Researcher: The target is a HigA family addiction module antidote protein from Pedobacter, possibly one domain of it.

Target sequence: MKRHNGPHINPGELLRDEVIQERGLTIEEGAILLGISTDELNKIYCGENLITKQIAIKISQVFGGNSELWIRIQNSFLNGATT

Starting nanobody, numbered sequentially: QVQLVESGGGLVQPGGSLRLSCAASGSISSDYSMGWYRQAPGKQRELVAHIFSDGSTAYADSVKGRFTISRDNAKNTVYLQMNSLKPEDTAVYYCNEVREGLIGLAFRSGSEYGSWGQGTQVTVSS

A model of the two together, with the target as the first chain:
């Protein structure tokens, strides 16, 4: 994860790199714990699907942290990526 | 610090059933959750089922519809009902207790983030 001039962190990459992989979980195990399909989680990683409020709440339940922070990071990413 | 003891494993024929138990030595805090993992010879430990503190559950695709995780708070015990067992279910089954927010960290750092039992062998063979 890198900050850049005007950084818009991809929340899916943050989830993949700093949360799920950091814990030694496979994508399959992460998807199970989050209650979504592996395909859906892969699309979140790639920025193709949104982290919904329900998924953000589950991330916080499972892995800790603030669910609202995920939504704020995502909104910042989407605003910076809309070109 | 609770201690976890798994029981209920054994030898069973394909199509059979077993009920695993995971008894905790003391009360489990309301912000803890419990999971079952398994490890077959030569394979990595994998998540089988998890029950969260709010009672919701999660299952690996390979066991959905066949396995059911449940808990009895009065007995400080978590169960795994395993039906329609297949040879592929042969493994040592481990139960895990972990504080919510820290799920998965026990793989990396050992018991600091939760507790593991010693395992119970399940063998599905004719």
């Amino acid at each position: 994860m890198k900050r850049h001039n005007g950084p818009h962190i991809n929340p899916g990459e943050l989830l993949r790199d700093e949360v799920i992989q950091e814990r030694g979980l496979t994508i399959e195990e992460g998807a199970i714990l989050l209650g979504i399909s592996t395909d859906e989680l892969n699309k979140i990683y790639c920025g193709e699907n949104l982290i919904t409020k329900q998924i953000a709440i589950k991330i916080s339940q499972v892995f800790g942290g603030n669910s609202e922070l995920w939504i704020r990071i995502q909104n910042s990413f989407l605003n910076g990526a809309t070109t | 610090q609770v201690q976890l003891v798994e029981s209920g494993g054994g030898l069973v024929q394909p199509g059979g059933s077993l009920r695993l138990s995971c008894a905790a030595s003391g009360s489990i805090s309301s912000d803890y959750s419990m999971g079952w993992y398994r490890q077959a010879p030569g394979k990595q430990r994998e998540l089988v089922a998890h029950i969260f503190s709010d009672g919701s559950t999660a299952y690996a695709d390979s066991v959905k519809g066949r396995f059911t995780i449940s808990r009895d708070n009065a007995k400080n015990t978590v169960y795994l009902q395993m039906n329609s067992l297949k040879p592929e279910d042969t493994a040592v089954y481990y139960c895990n207790e972990v504080r919510e927010g820290l799920i998965g960290l026990a793989f990396r750092s050992g018991s600091e983030y939760g507790s593991w039992g010693q395992g119970t062998q399940v063998t599905v063979s004719s």

Modeller: All structures and binding changes here are computed predictions, not experimental observations.

Researcher: What does H50→F/I103→M do to the nanobody?

Modeller: Predicted binding is sharply reduced, with no reliable placement on the target. In the starting template, H50 in CDR2 and I103 in CDR3 both rest against target L33, and I103 also meets target V62. Reshaping both may spoil a close hydrophobic fit.

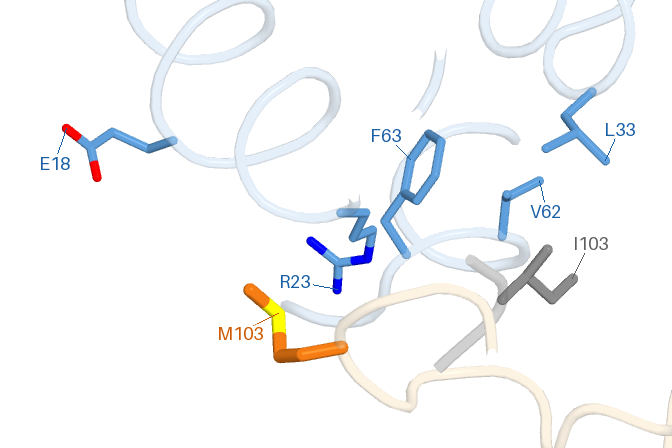
I103→M overlaid on the template near target R23, L33 and V62, with the old side chain gray, the new one orange and target residues blue. Here and below, any dashes link polar atoms that lie close in one sampled model; the description keeps to bonds found in a majority of the models.

Researcher: And F52→G/F107→P?

Modeller: This is expected to be a much weaker binder, with no dependable pose. It removes two aromatic rings: F52 in CDR2 lies against target K58 and V62, and F107 in CDR3 against target L25.

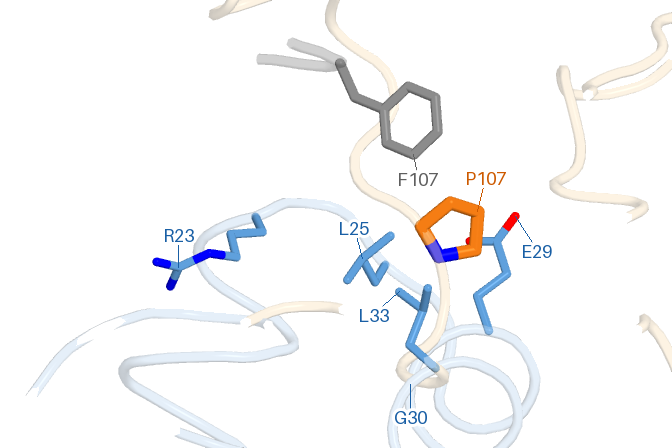
F107→P overlaid on the template near target R23, L25 and L33.

Researcher: What about Y59→T/G101→L?

Modeller: Predicted binding falls steeply, and the docking is uncertain. Y59 only grazes target I32, but G101 makes backbone hydrogen bonds with target Q61, V62 and G64. Such a close approach may leave no room for a side chain.

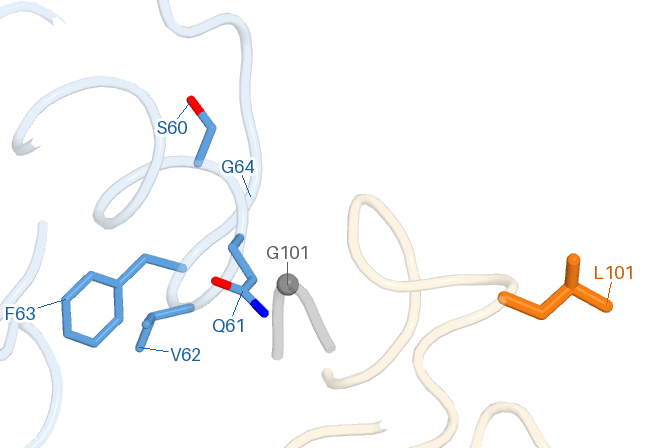
G101→L overlaid on the template beside target Q61, V62 and G64.

Researcher: How does G104→D/R108→S fare?

Modeller: It is expected to reduce affinity greatly, and no clear pose emerges. Serine cannot keep R108's salt bridge to target E22, while aspartate adds bulk and charge where G104 skims target R23 and L25.

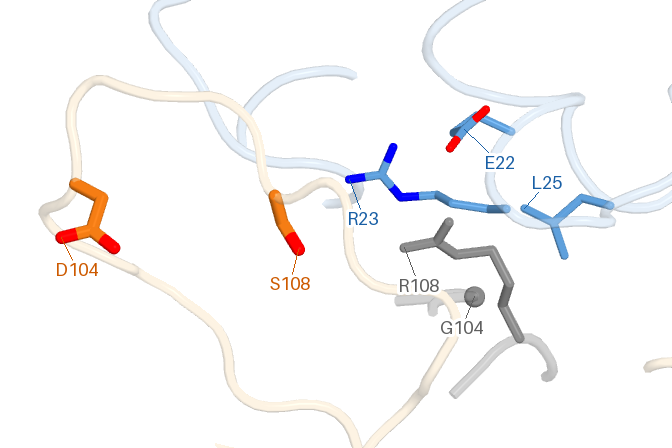
G104→D/R108→S overlaid on the template near target E22, R23 and L25.

Researcher: What happens with E100→D/L102→Q?

Modeller: Predicted binding is improved, so this becomes the template. Before and after, these CDR3 positions only brush target Q61 and V62, respectively. D54 in CDR2 gains a hydrogen bond to target Q61, so the benefit may be indirect.

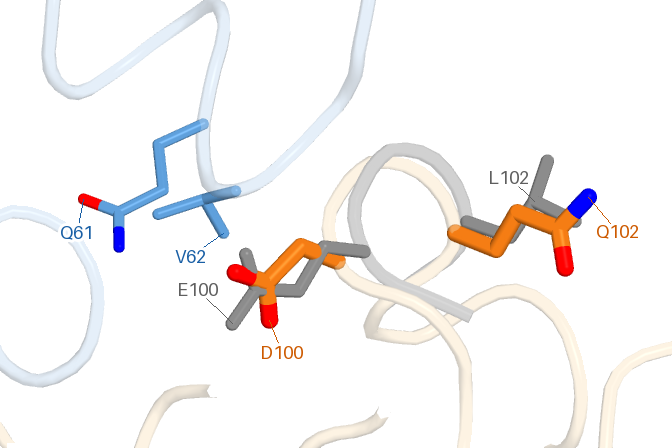
E100→D/L102→Q beside target Q61 and V62.

Researcher: And S56→K/G104→A?

Modeller: Predicted binding is greatly reduced, leaving no trustworthy pose. S56 in CDR2 sits near target K58 and Q61, where lysine could meet charge repulsion. Alternatively, even a methyl group at 104 may crowd the loop.

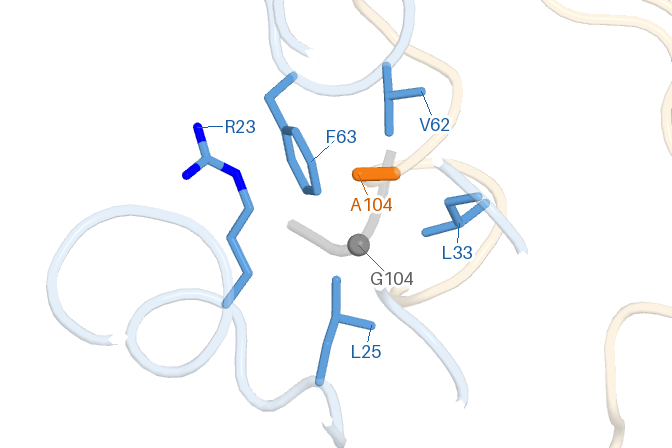
G104→A near target R23, L25 and F63.

Researcher: What about S56→A/R108→P?

Modeller: That is expected to be a weaker binder. S56's light contacts disappear, as does R108's contact with target R23 in this template. Neither replacement holds on to the target, and proline may also constrain CDR3.

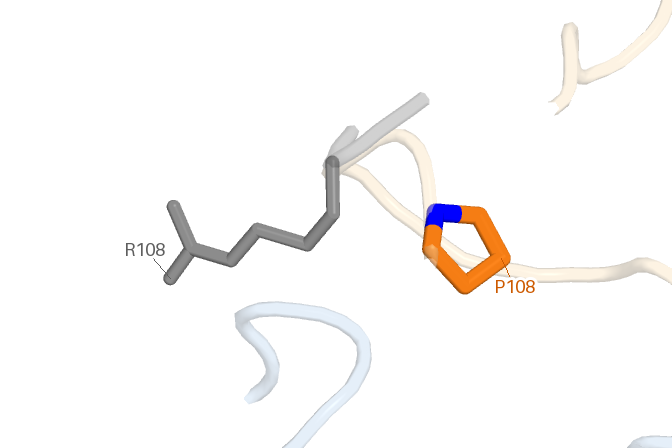
R108→P with the template overlaid on the new pose and no target residue close enough to draw.

Researcher: How about R99→P/L105→V?

Modeller: The pair is expected to enhance affinity and joins the template. Position 99 makes no lasting target contact either way. L105 leaned against target R23, whereas V105 hydrogen-bonds to it backbone to backbone, and Q102 gains a similar bond with target V62. Proline's rigidity or valine's preference for an extended backbone may help shape CDR3.

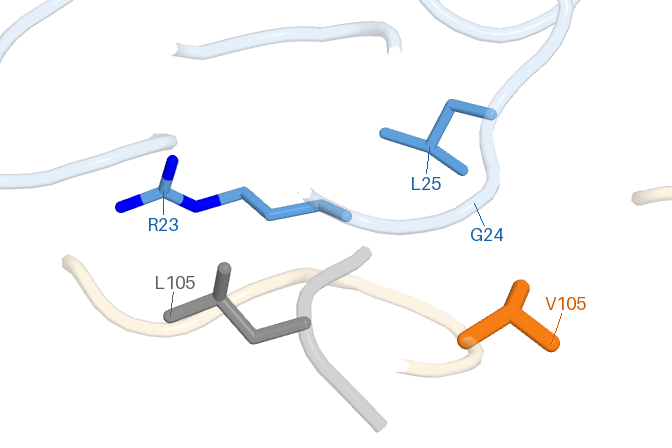
L105→V near target R23, G24 and L25, with the preceding template overlaid.

Researcher: What does I103→V/G104→I give?

Modeller: A large loss in predicted binding, with no settled pose. I103 nestles against target L33 and V62 and pairs with the V62 backbone. Valine may underfill that space, while isoleucine may overfill the neighbouring glycine's.

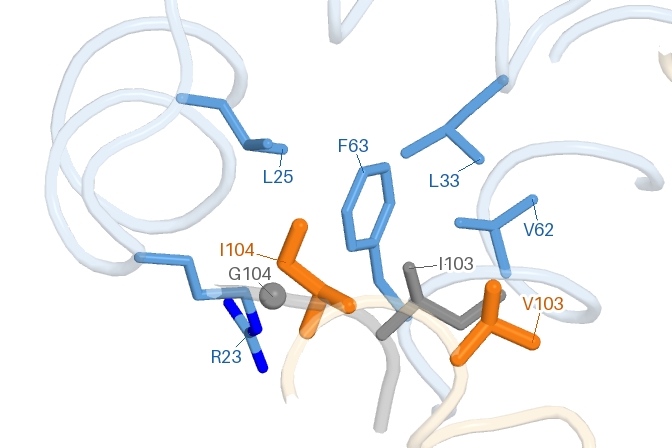
I103→V/G104→I near target L25, L33 and V62.

Researcher: And F52→L/G101→S?

Modeller: Expect a far weaker binder, whose placement is unresolved. Leucine stays hydrophobic but lacks the flat ring covering target L33 and V62. Even serine may obstruct G101's backbone pairing.

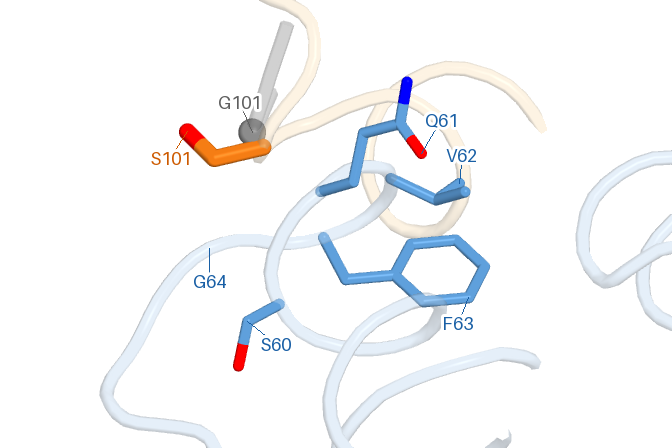
G101→S overlaid on the template beside target Q61, V62 and G64.

Researcher: What about V105→M/F107→I?

Modeller: Predicted binding is strongly reduced. M105 touches target R23 but loses valine's backbone bond. I107 reaches target L25 and L33, whereas F107 only brushes target E22 in this template. Meanwhile, framework L47 loses its hydrogen bond and packing with target E29, and H50 leaves target L33. The new hydrophobic contacts seem to come at the expense of existing ones.

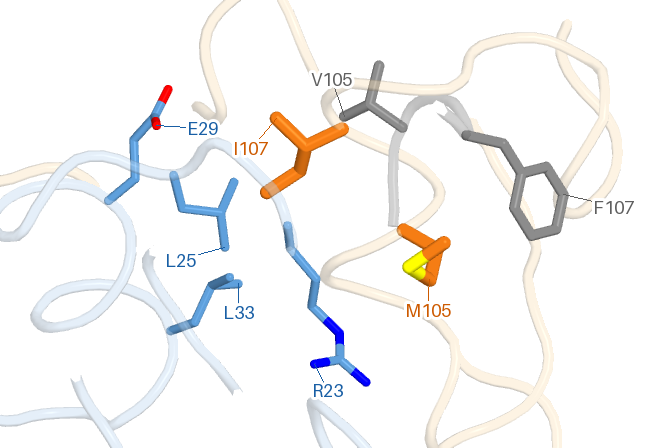
V105→M/F107→I near target R23, L25, E29 and L33, with the template overlaid.

Researcher: How does F52→L/D100→F do?

Modeller: It is expected to reduce affinity heavily, and no convincing pose is found. The ring over target L33 and V62 is lost again, while a bulky group replaces the aspartate at the edge of target Q61. The shared F52→L is suspect, though both its partners could also be harmful.

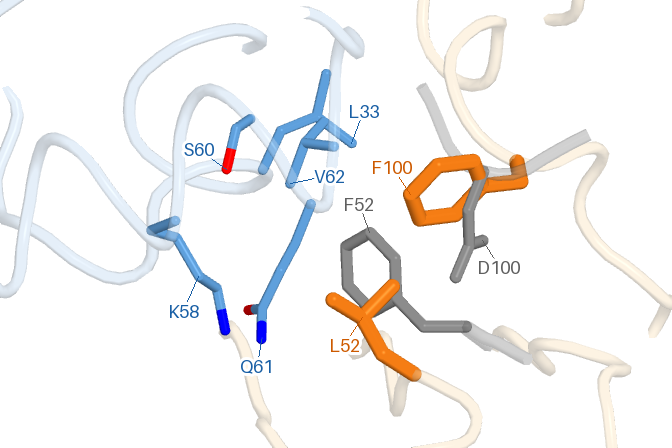
F52→L/D100→F near target L33, Q61 and V62.

Researcher: And M34→S/F107→R?

Modeller: This is expected to be a stronger binder, and both changes enter the template. Position 34 in CDR1 has no persistent target contact, and R107, like F107, only grazes target E22. A positive charge could suit that acidic neighbour, but the contacts don't explain the gain.

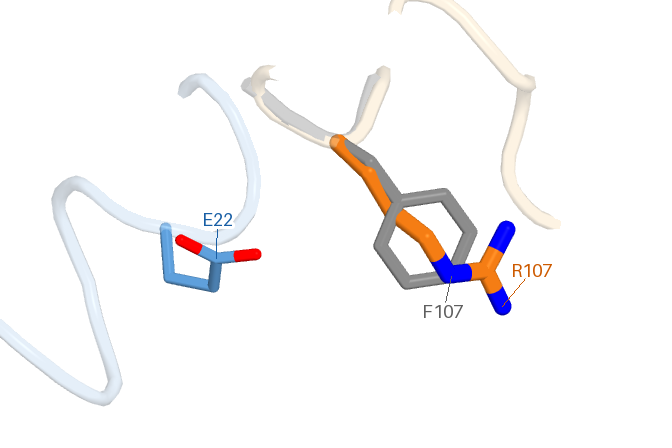
F107→R beside target E22.

Researcher: What happens with F52→W/Q102→P?

Modeller: Predicted binding drops sharply, with no reliable docking. Tryptophan may be too large for F52's place among target L33, K58 and V62. Q102 has little contact with target V62, but proline removes a backbone hydrogen-bond donor and could distort the loop.

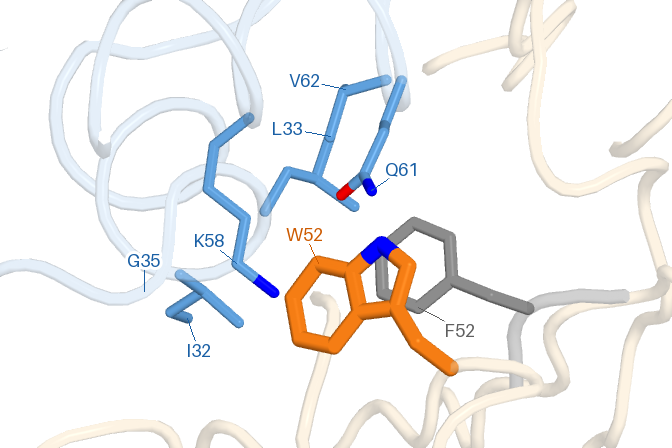
F52→W near target L33, K58 and V62.

Researcher: What about G101→Y/R107→K?

Modeller: That is expected to be a much weaker binder. Y101 trades glycine's backbone bonds with target Q61 and G64 for one to target R23. K107 shifts from target E22 to a salt bridge with target E29, and R108 bonds to the E22 backbone. However, I103 loses its backbone pairing with target V62, and A106 with target R23 and G24. The loop appears displaced, and the new bonds seem not to compensate.

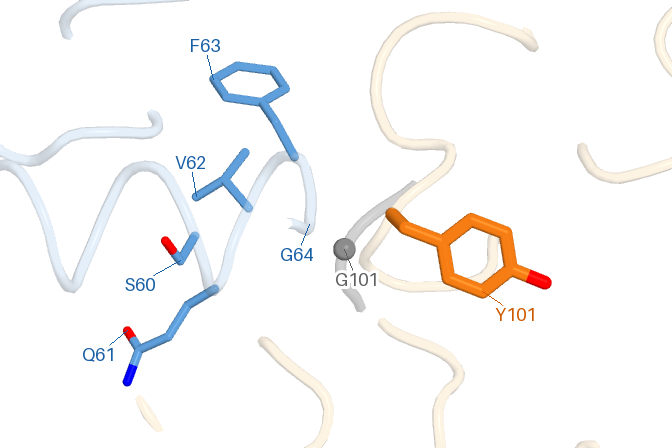
G101→Y with target Q61, V62 and G64.

Researcher: And F52→S/G104→Y?

Modeller: Expected affinity is far lower, and the pose is undetermined. Serine cannot supply F52's broad nonpolar surface, and tyrosine may crowd the space beside target R23 and L25.

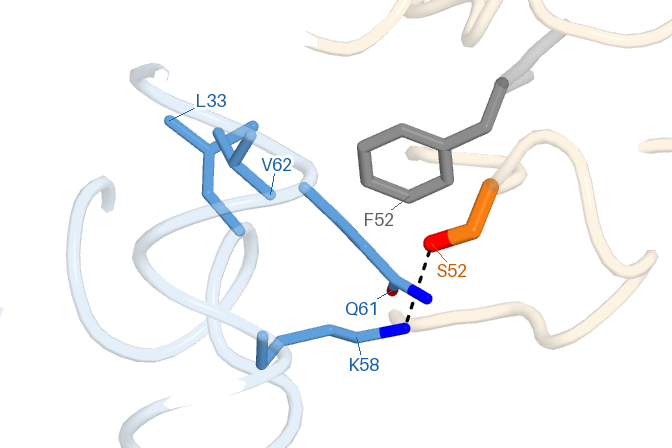
F52→S near target L33, K58 and V62.

Researcher: How does F52→Y/Y113→F fare?

Modeller: Predicted binding is greatly reduced. Y52 keeps phenylalanine's contacts, adds target Q61 and hydrogen-bonds to the target L33 backbone. In CDR3, F113 loses the contact Y113 made with target R23. That loss may matter, or the hydroxyl at 52 may be costly to bury; the pair doesn't separate them.

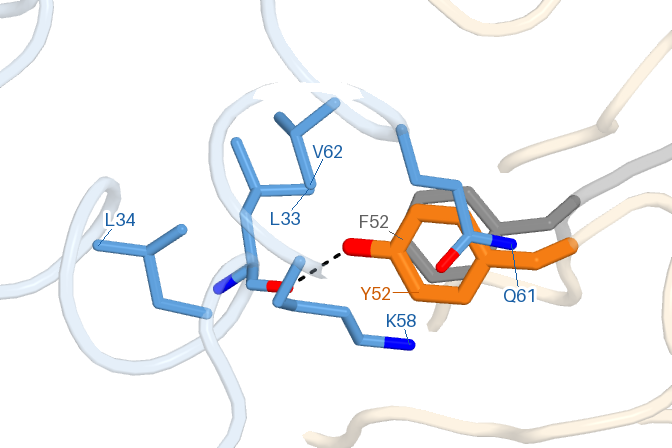
F52→Y near target L33, K58, Q61 and V62.

Researcher: Which design is best overall?

Modeller: The template carrying M34→S/R99→P/E100→D/L102→Q/L105→V/F107→R. It is expected to be a much stronger binder than the start, and its interface is modelled with confidence.

Final sequence: QVQLVESGGGLVQPGGSLRLSCAASGSISSDYSSGWYRQAPGKQRELVAHIFSDGSTAYADSVKGRFTISRDNAKNTVYLQMNSLKPEDTAVYYCNEVPDGQIGVARRSGSEYGSWGQGTQVTVSS

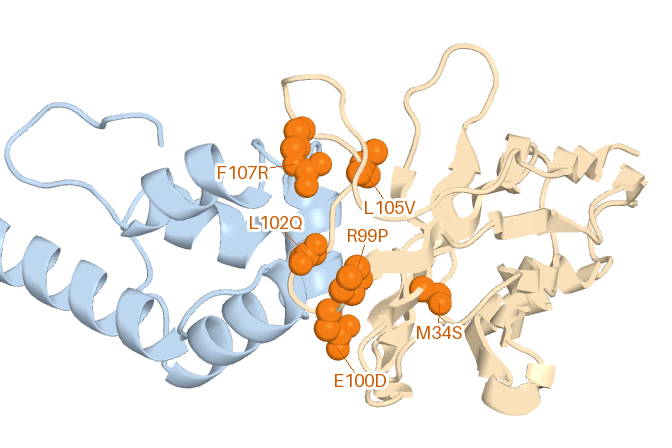
The final complex, with the target pale blue, the nanobody pale orange and changed side chains as orange spheres.

Researcher: What does this target want from a binder?

Modeller: The predictions favor close packing over the target's helical I32, L33 and V62, supplied by nanobody L47, H50, A58, an aromatic F52 and a branched I103. They also favor CDR3 backbone pairing: G101 with target Q61 and G64, I103 with V62, and V105 and A106 with the R23–G24 loop. Around these, nanobody R45 and R108 form salt bridges with target E29 and E22, D54 hydrogen-bonds to target Q61, and Y113 rests on target R23.

The predicted gains come from changing residues that contribute little or only peripheral packing. Avoid replacing F52 or I103, adding side chains at G101 or G104, or trading backbone bonds for new side-chain contacts. Every change comes with a partner, so these individual preferences remain inferences.